Biochemist: The target is an SH3 domain-containing protein from Rhodobacterales, with this sequence: MGSHQVVADWDAAYDDPILLKEGEEFWLTGKTDNWDGYVWVWAKNQAGQEGWIPDNLANSIGSKTYATTDFSALELTCRQGEELHGRAETHGWVLCKNAVGLEGWVPAKNLKRIPNP

The binder is a nanobody, which starts as: EVQLLESGGGEVQPGGSLRLSCAASGFTVSDYAMSWYRQAPGKQREWVSTISPRGRTYYAESVKGRFTISRDNAKNTLYLQMSSLRAEDTAVYYCAKGGGMSSYGVGGNTSWGQGTLVTVKP

This is the structural model for those sequences.
């Protein structure tokens, strides 16, 4: 993905993000939401964590649902002017790493891409 | 149609208290992260507090210990109890319906109310 500059502060306001491992069975409750033009689904994992996830993480085979990839809903607190490295983007969010090595999601609208030469 | 209506703002002396309310319609408040933001004149809107669907509460460092977010699910209403108010708390306060990455994330709130003005006098 490359370098991003934070153009508006973001505060991660939670402490038990849902975690999924590739191939893990998990459960959908049927709740859905449209956020920023994307579909989100409410998921529960085997550890009892729950939360909104991008809909493309759910692979339904028969009556069962499996995670398509490793996923963490952990967000990254950041401040305007900070430079972050992005390595993935989905559903209007960028998975970022800061200068001290902390990783988490930041809304894409809080970021501006910095073109690399 | 999602609607959010803030109320309860006003003028208060330093050290005083106010309780803000946000009446919501068009969705169930307990299904989403619900947040308070504020905007002082000439500044960007800043996050104040969030309550998650499971009822966990989170606060900006500047208000921790002085403000309490809560909700009444039967009334579909979000609250912010403010105490020990300071001049720097003067702002228009907005409630916001969350969405995005997780149950706790506020990511690019999907709806905002019109705001309610809180003025802390010198």

Where does it sit?

Structural biologist: On an aromatic patch including target Trp40, Trp42, Trp52, Trp93 and Trp105, beside the acidic Asp15, Asp16 and Asp33. Both chains are numbered sequentially, without an antibody scheme. Every structure and effect on binding here comes from computation rather than experiment.

Biochemist: How does the first candidate, Y58F/G100A, fare?

Structural biologist: It is a poorer predicted binder, so the starting design remains the incumbent. Binder Tyr58 in CDR2 rests against target Ala13, while Gly100 in CDR3 grazes a cluster of target tryptophans. The candidate cannot be placed reliably, so contacts offer no explanation.

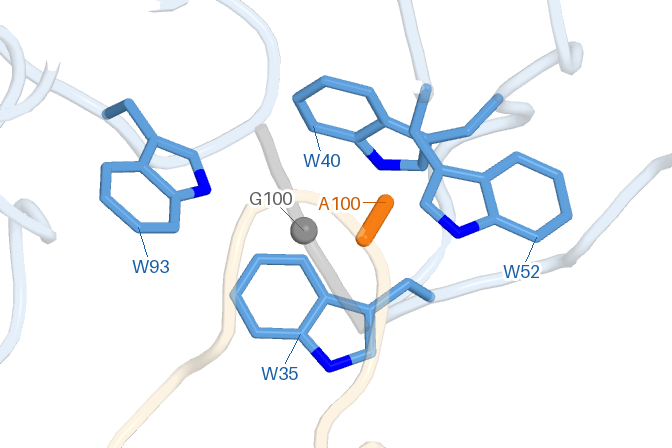
G100A beside target Trp35, Trp40, Trp52 and Trp93, with the old residue gray, the new orange and the target blue. The close-ups each come from a single predicted structure, whose polar contacts are dashed; the text counts only contacts that most of the models share.

Biochemist: What about Y104A, in CDR3?

Structural biologist: It is expected to enhance affinity and becomes the incumbent. The tyrosine lies against target Asp16 and hydrogen-bonds to its backbone, whereas alanine only brushes target Trp10 and Asp11. Binder Lys97 also loses its salt bridge to target Asp33. Lost contacts hardly explain a gain, but the ring may hinder how the loop settles.

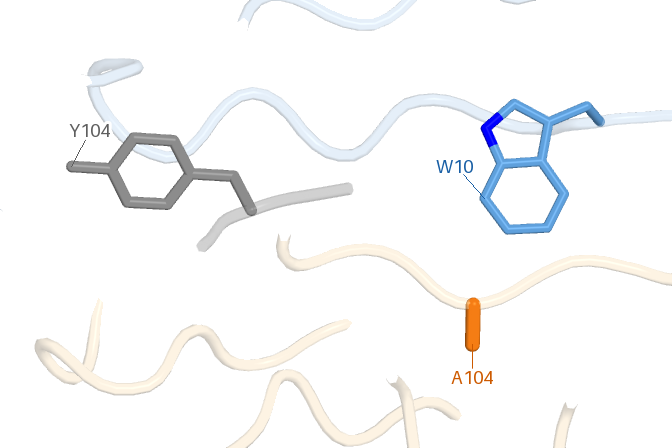
Y104A near target Trp10, with the old binder overlaid on the new pose.

Biochemist: And Y58W/M101A?

Structural biologist: That is a far poorer predicted binder, with no dependable pose. In the incumbent, Tyr58 contacts target Tyr14 and Asp15, and CDR3's Met101 nestles among target Trp40, Phe71, Trp93 and Trp105. Alanine probably leaves that pocket empty, although tryptophan's bulk at 58 could also contribute.

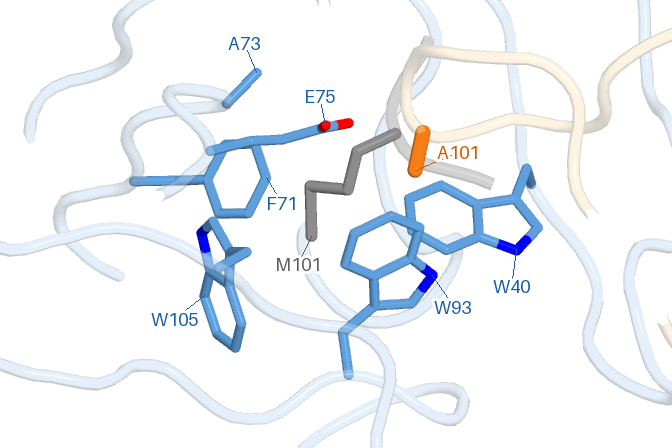
M101A amid target Trp40, Phe71, Trp93 and Trp105.

Biochemist: What does D31L/P53I/Y58F/G100L do?

Structural biologist: It is expected to reduce affinity greatly, and its placement is uncertain. Leucine cannot keep the salt bridge from CDR1's Asp31 to target Lys31, and at binder position 100 it may crowd the tryptophans. CDR2's Pro53, against target Trp42, and Tyr58 change too, so no single cause stands out.

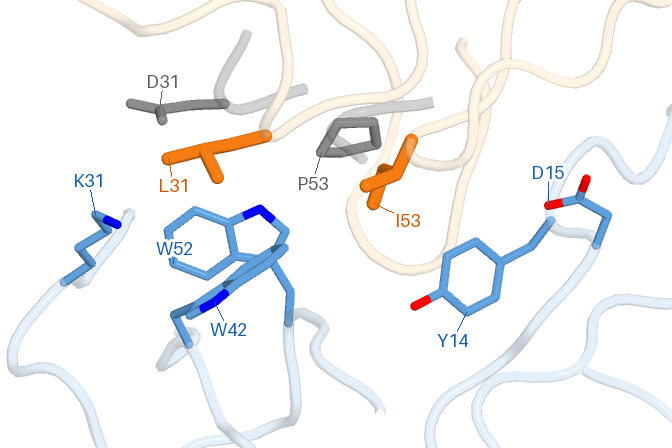
D31L/P53I with target Asp15, Lys31, Trp42 and Trp52.

Biochemist: How about S52T/P53I, both in CDR2?

Structural biologist: This is a better predicted binder, and both substitutions carry forward. Binder Ser52 has no lasting contact, but threonine touches and hydrogen-bonds to target Asp15. Binder Ile53 keeps proline's contact with target Trp42 and adds a backbone hydrogen bond to Asp15, plausibly through the amide hydrogen that proline lacks. Binder Arg54 also shifts from target Asp16 to Asp15, so the loop seems to gain by gathering around that carboxylate.

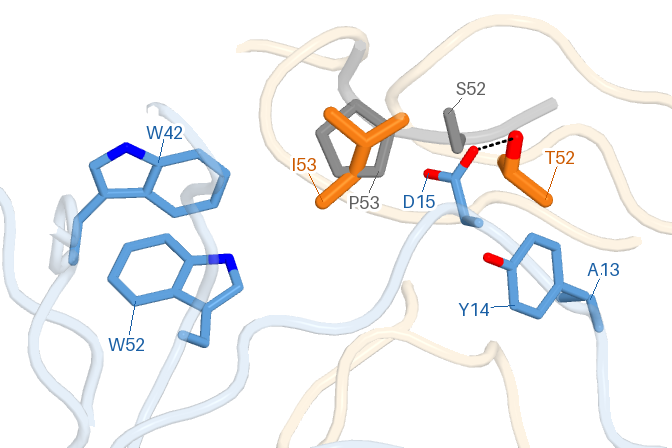
S52T/P53I with target Tyr14, Asp15 and Trp42.

Biochemist: What happens with T52S/R54K/A104Y/N109S?

Structural biologist: Affinity is expected to fall. Binder Ser52 still hydrogen-bonds to target Asp15 but loses the packing, binder Ile53 loses its bond there, and the lysine turns to target Asp16. In CDR3, Tyr104 meets target Ala13, while Ser109 lacks asparagine's hydrogen bonds to target Asp36 and Lys109. Either loop could be responsible.

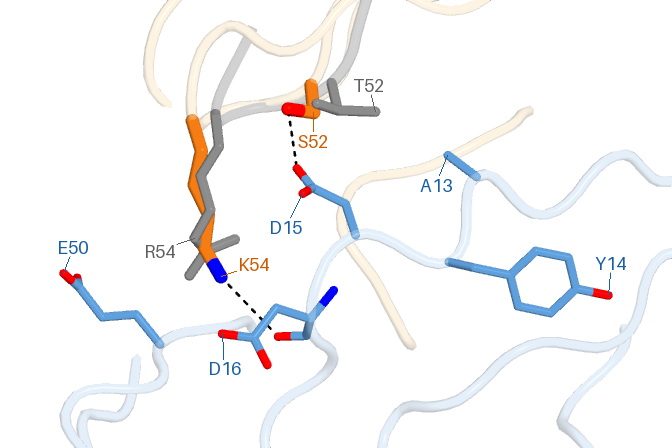
T52S/R54K near target Asp15, Asp16 and Glu50.

Biochemist: And Y32F/R54K?

Structural biologist: The pair is expected to enhance affinity, giving a new incumbent. In CDR1, Phe32 gives up tyrosine's hydrogen bond to target Asp33 but still lies against it and target Trp52. Binder Lys54 retains the backbone-mediated bonds with target Asp15 and touches Asp16, though arginine's salt bridge goes. Binder Gly108 gains a backbone bond to target Trp35. Neither substitution can be credited alone.

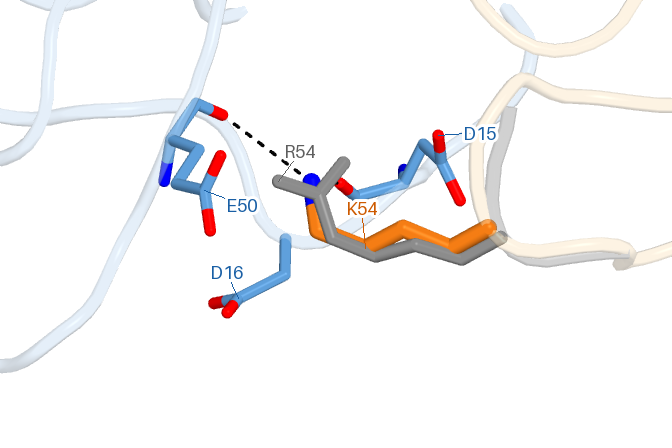
R54K beside target Asp15, Asp16 and Glu50.

Biochemist: Where does F32Y/S102G land?

Structural biologist: It is a poorer predicted binder. The hydrogen bond to target Asp33 returns, and CDR3 position 102 makes little contact either way. However, binder Ile53 and Lys54 lose hydrogen bonds with target Asp15, which may outweigh anything the restored hydroxyl offers.

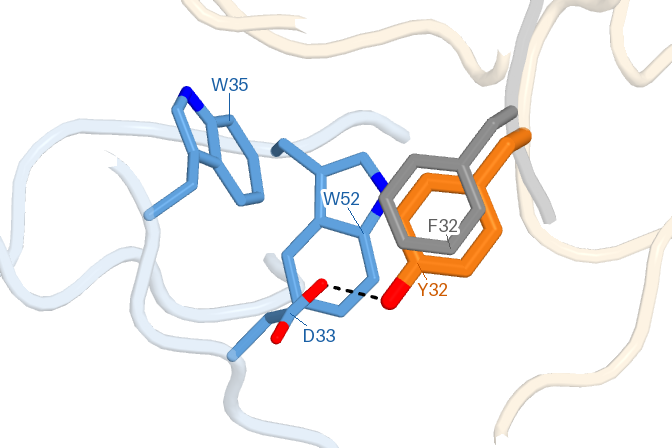
F32Y with target Asp33, Trp35 and Trp52.

Biochemist: What about M101I/G107F, in CDR3?

Structural biologist: These substitutions are expected to reduce affinity. Isoleucine keeps methionine's aromatic neighbours but no longer reaches target Glu75. Phenylalanine trades glycine's backbone hydrogen bond to target Asn110 for packing against that residue and target Trp10. The pocket may prefer a flexible, unbranched chain, or the lost bond may matter.

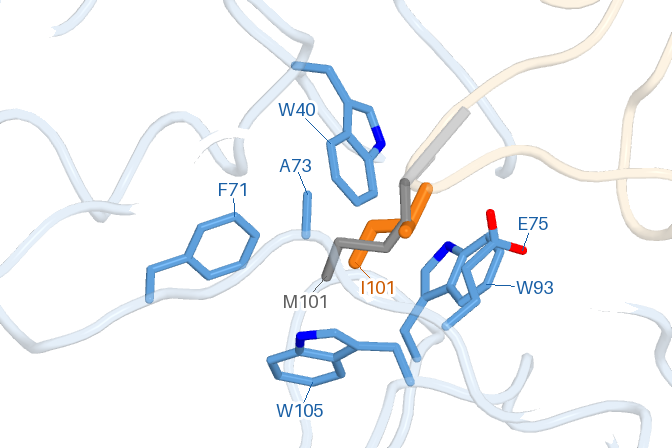
M101I among target Trp40, Phe71, Glu75, Trp93 and Trp105.

Biochemist: And G99K/G105Y, in the same loop?

Structural biologist: The candidate is a poorer predicted binder. Both glycines only skim the surface, whereas lysine meets target Trp35 and tyrosine spreads across target Trp10, Trp35, Trp93, Pro107 and Lys109. Meanwhile, binder Gly108 and Thr110 lose their hold on Trp35, suggesting that added bulk displaces useful contacts.

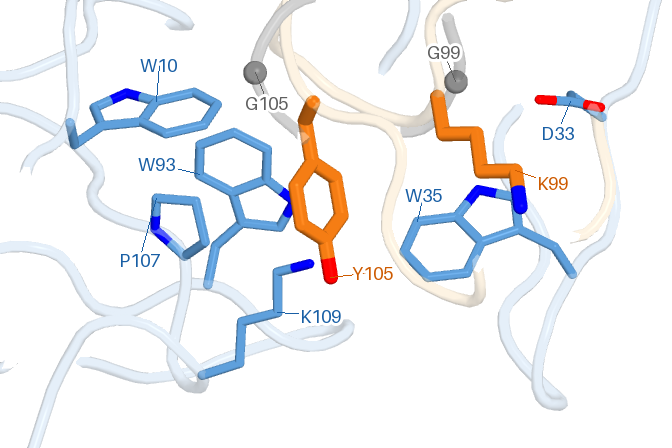
G99K/G105Y near target Trp10, Trp35 and Trp93, with the old binder overlaid on the new pose.

Biochemist: How does Y58F/S103G compare?

Structural biologist: It is expected to reduce affinity. Binder Phe58 still rests on target Ala13 but loses tyrosine's hydrogen bond to the backbone of target Tyr14. In CDR3, glycine forfeits serine's hydrogen bonds to target Glu75 and its contact with target Trp10. Either missing hydroxyl could explain the decline.

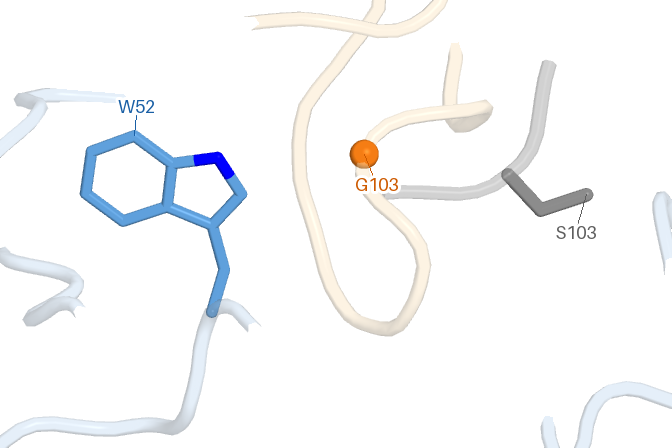
S103G near target Trp52, with the old binder overlaid on the new pose.

Biochemist: What of G100M/M101I/S103F/T110W?

Structural biologist: It is a much poorer predicted binder, without a trustworthy pose. The incumbent's CDR3 uses Met101 in the aromatic pocket, Ser103 against target Glu75 and Thr110 against target Trp35. Enlarging positions 100, 103 and 110 together may overfill the site.

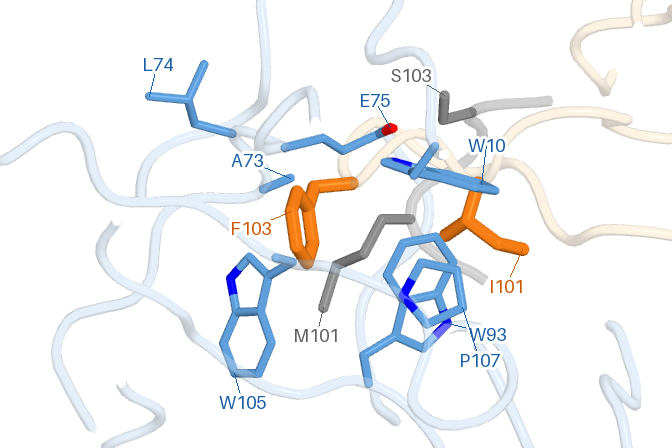
M101I/S103F near target Trp10, Glu75, Trp93 and Trp105, with the candidate overlaid on the earlier pose.

Biochemist: And K54H/G98L/G100P/A104R?

Structural biologist: It is a far better predicted binder and takes over as incumbent. Binder His54 keeps a backbone bond to target Asp15, lies against target Trp42 and Glu50, and hydrogen-bonds to the latter's backbone. In CDR3, Pro100 fits against target Trp35, Trp40 and Trp52, which glycine only grazes; its compact ring may suit aromatic faces while stiffening the loop. Binder Arg104 reaches beyond alanine to form a salt bridge with target Asp11. Position 98 has no persistent contact before or after. The individual contributions cannot be separated.

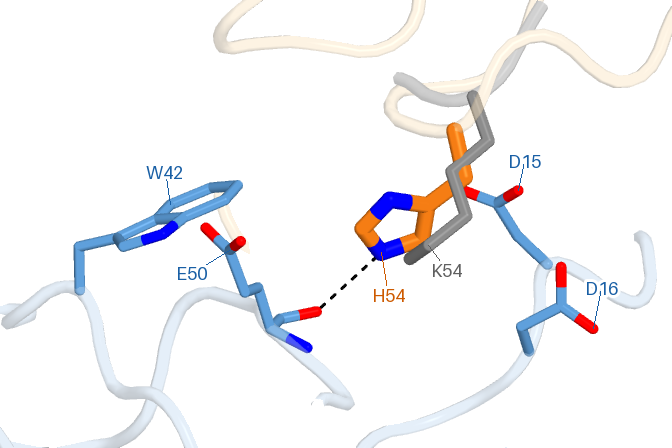
K54H with target Asp15, Asp16, Trp42 and Glu50.

Biochemist: What does H54L/R56I do in CDR2?

Structural biologist: Expected affinity drops sharply, and no reliable pose emerges. The incumbent's His54 bonds to the backbone of target Glu50, and its Arg56 touches target Tyr14 and pairs with target Asp16. Purely hydrocarbon side chains probably suit this acidic edge badly.

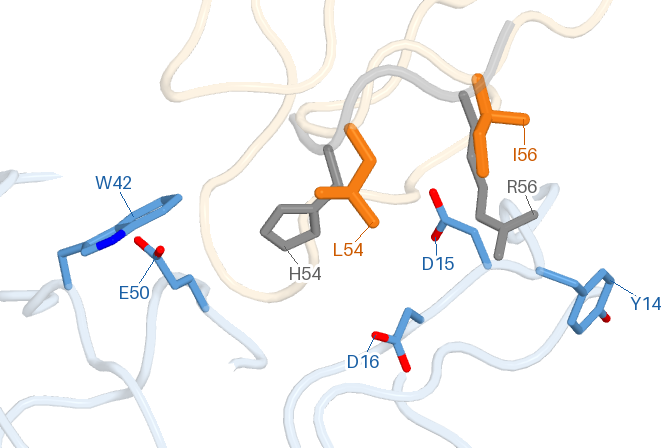
H54L/R56I near target Tyr14, Asp15, Asp16 and Glu50.

Biochemist: How about D31S/T52S/L98G/R104Y?

Structural biologist: That makes a far poorer predicted binder. Binder Ser31 holds target Lys31 by a hydrogen bond in place of a salt bridge, and binder Tyr104 contacts target Asp11 without pairing charges. Binder Ser52 scarcely reaches target Asp15, and the neighbouring backbone bonds to it vanish. Position 98 still lacks a stable contact. Lost charge pairs and a looser CDR2 are both plausible causes.

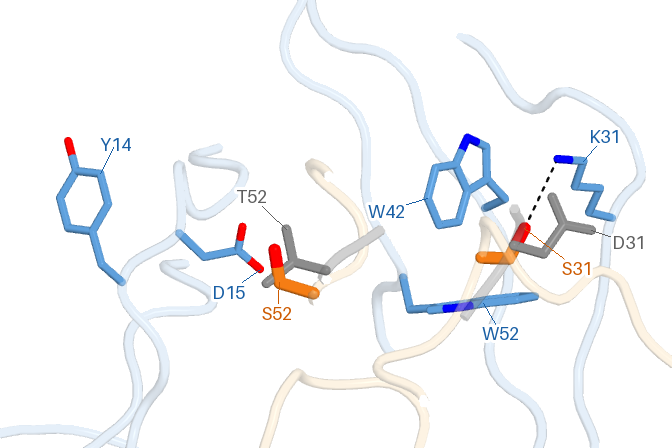
D31S/T52S with target Asp15, Lys31 and Trp52.

Biochemist: And T52R/H54K?

Structural biologist: It is expected to reduce affinity substantially. Arginine replaces threonine's hydrogen bond to target Asp15 with a salt bridge, while lysine exchanges histidine's contacts for a bond to the backbone of target Asp16. Binder Ile53 loses its bond to Asp15, and binder Arg56 its bridge to Asp16. Extra positive charge apparently cannot replace a close fit.

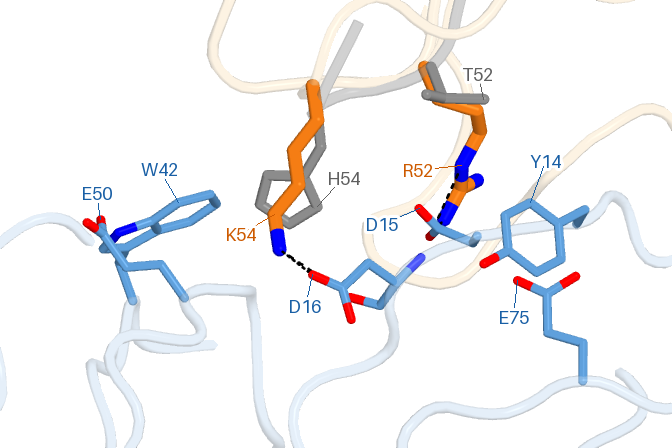
T52R/H54K beside target Asp15, Asp16, Trp42 and Glu50.

Biochemist: Which design is best overall?

Structural biologist: The one carrying Y32F/S52T/P53I/R54H/G98L/G100P/Y104R. It is a far better predicted binder than the start, with a confidently modelled interface. Its sequence is: EVQLLESGGGEVQPGGSLRLSCAASGFTVSDFAMSWYRQAPGKQREWVSTITIHGRTYYAESVKGRFTISRDNAKNTLYLQMSSLRAEDTAVYYCAKLGPMSSRGVGGNTSWGQGTLVTVKP

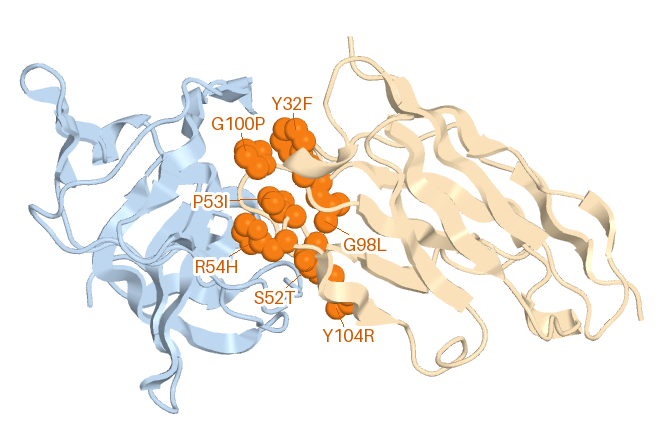
The final complex, with the target pale blue, the binder pale orange and side chains that differ from the start as orange spheres.

Biochemist: So what does this target want from a binder?

Structural biologist: The predictions favor a snug nonpolar centre, with binder Pro100 and Met101 among the target's tryptophans, flanked by binder Phe32 and Ile53. They favor a CDR2 that holds target Asp15 through Thr52 and the backbones of Ile53 and His54. Around these, they favor matched charges: binder Asp31, Arg56 and Arg104 facing target Lys31, Asp16 and Asp11, respectively. Hydrogen-bonding side chains at binder positions 58, 103 and 109 also seem worth keeping.

Most substitutions come in groups, so single-position advice is tentative. Still, the predictions argue against shrinking or branching the binder's Met101, crowding its CDR3 glycines with large side chains, tyrosine at 104, stripping polarity from 54 and 56, and adding charge at the expense of the fit around target Asp15.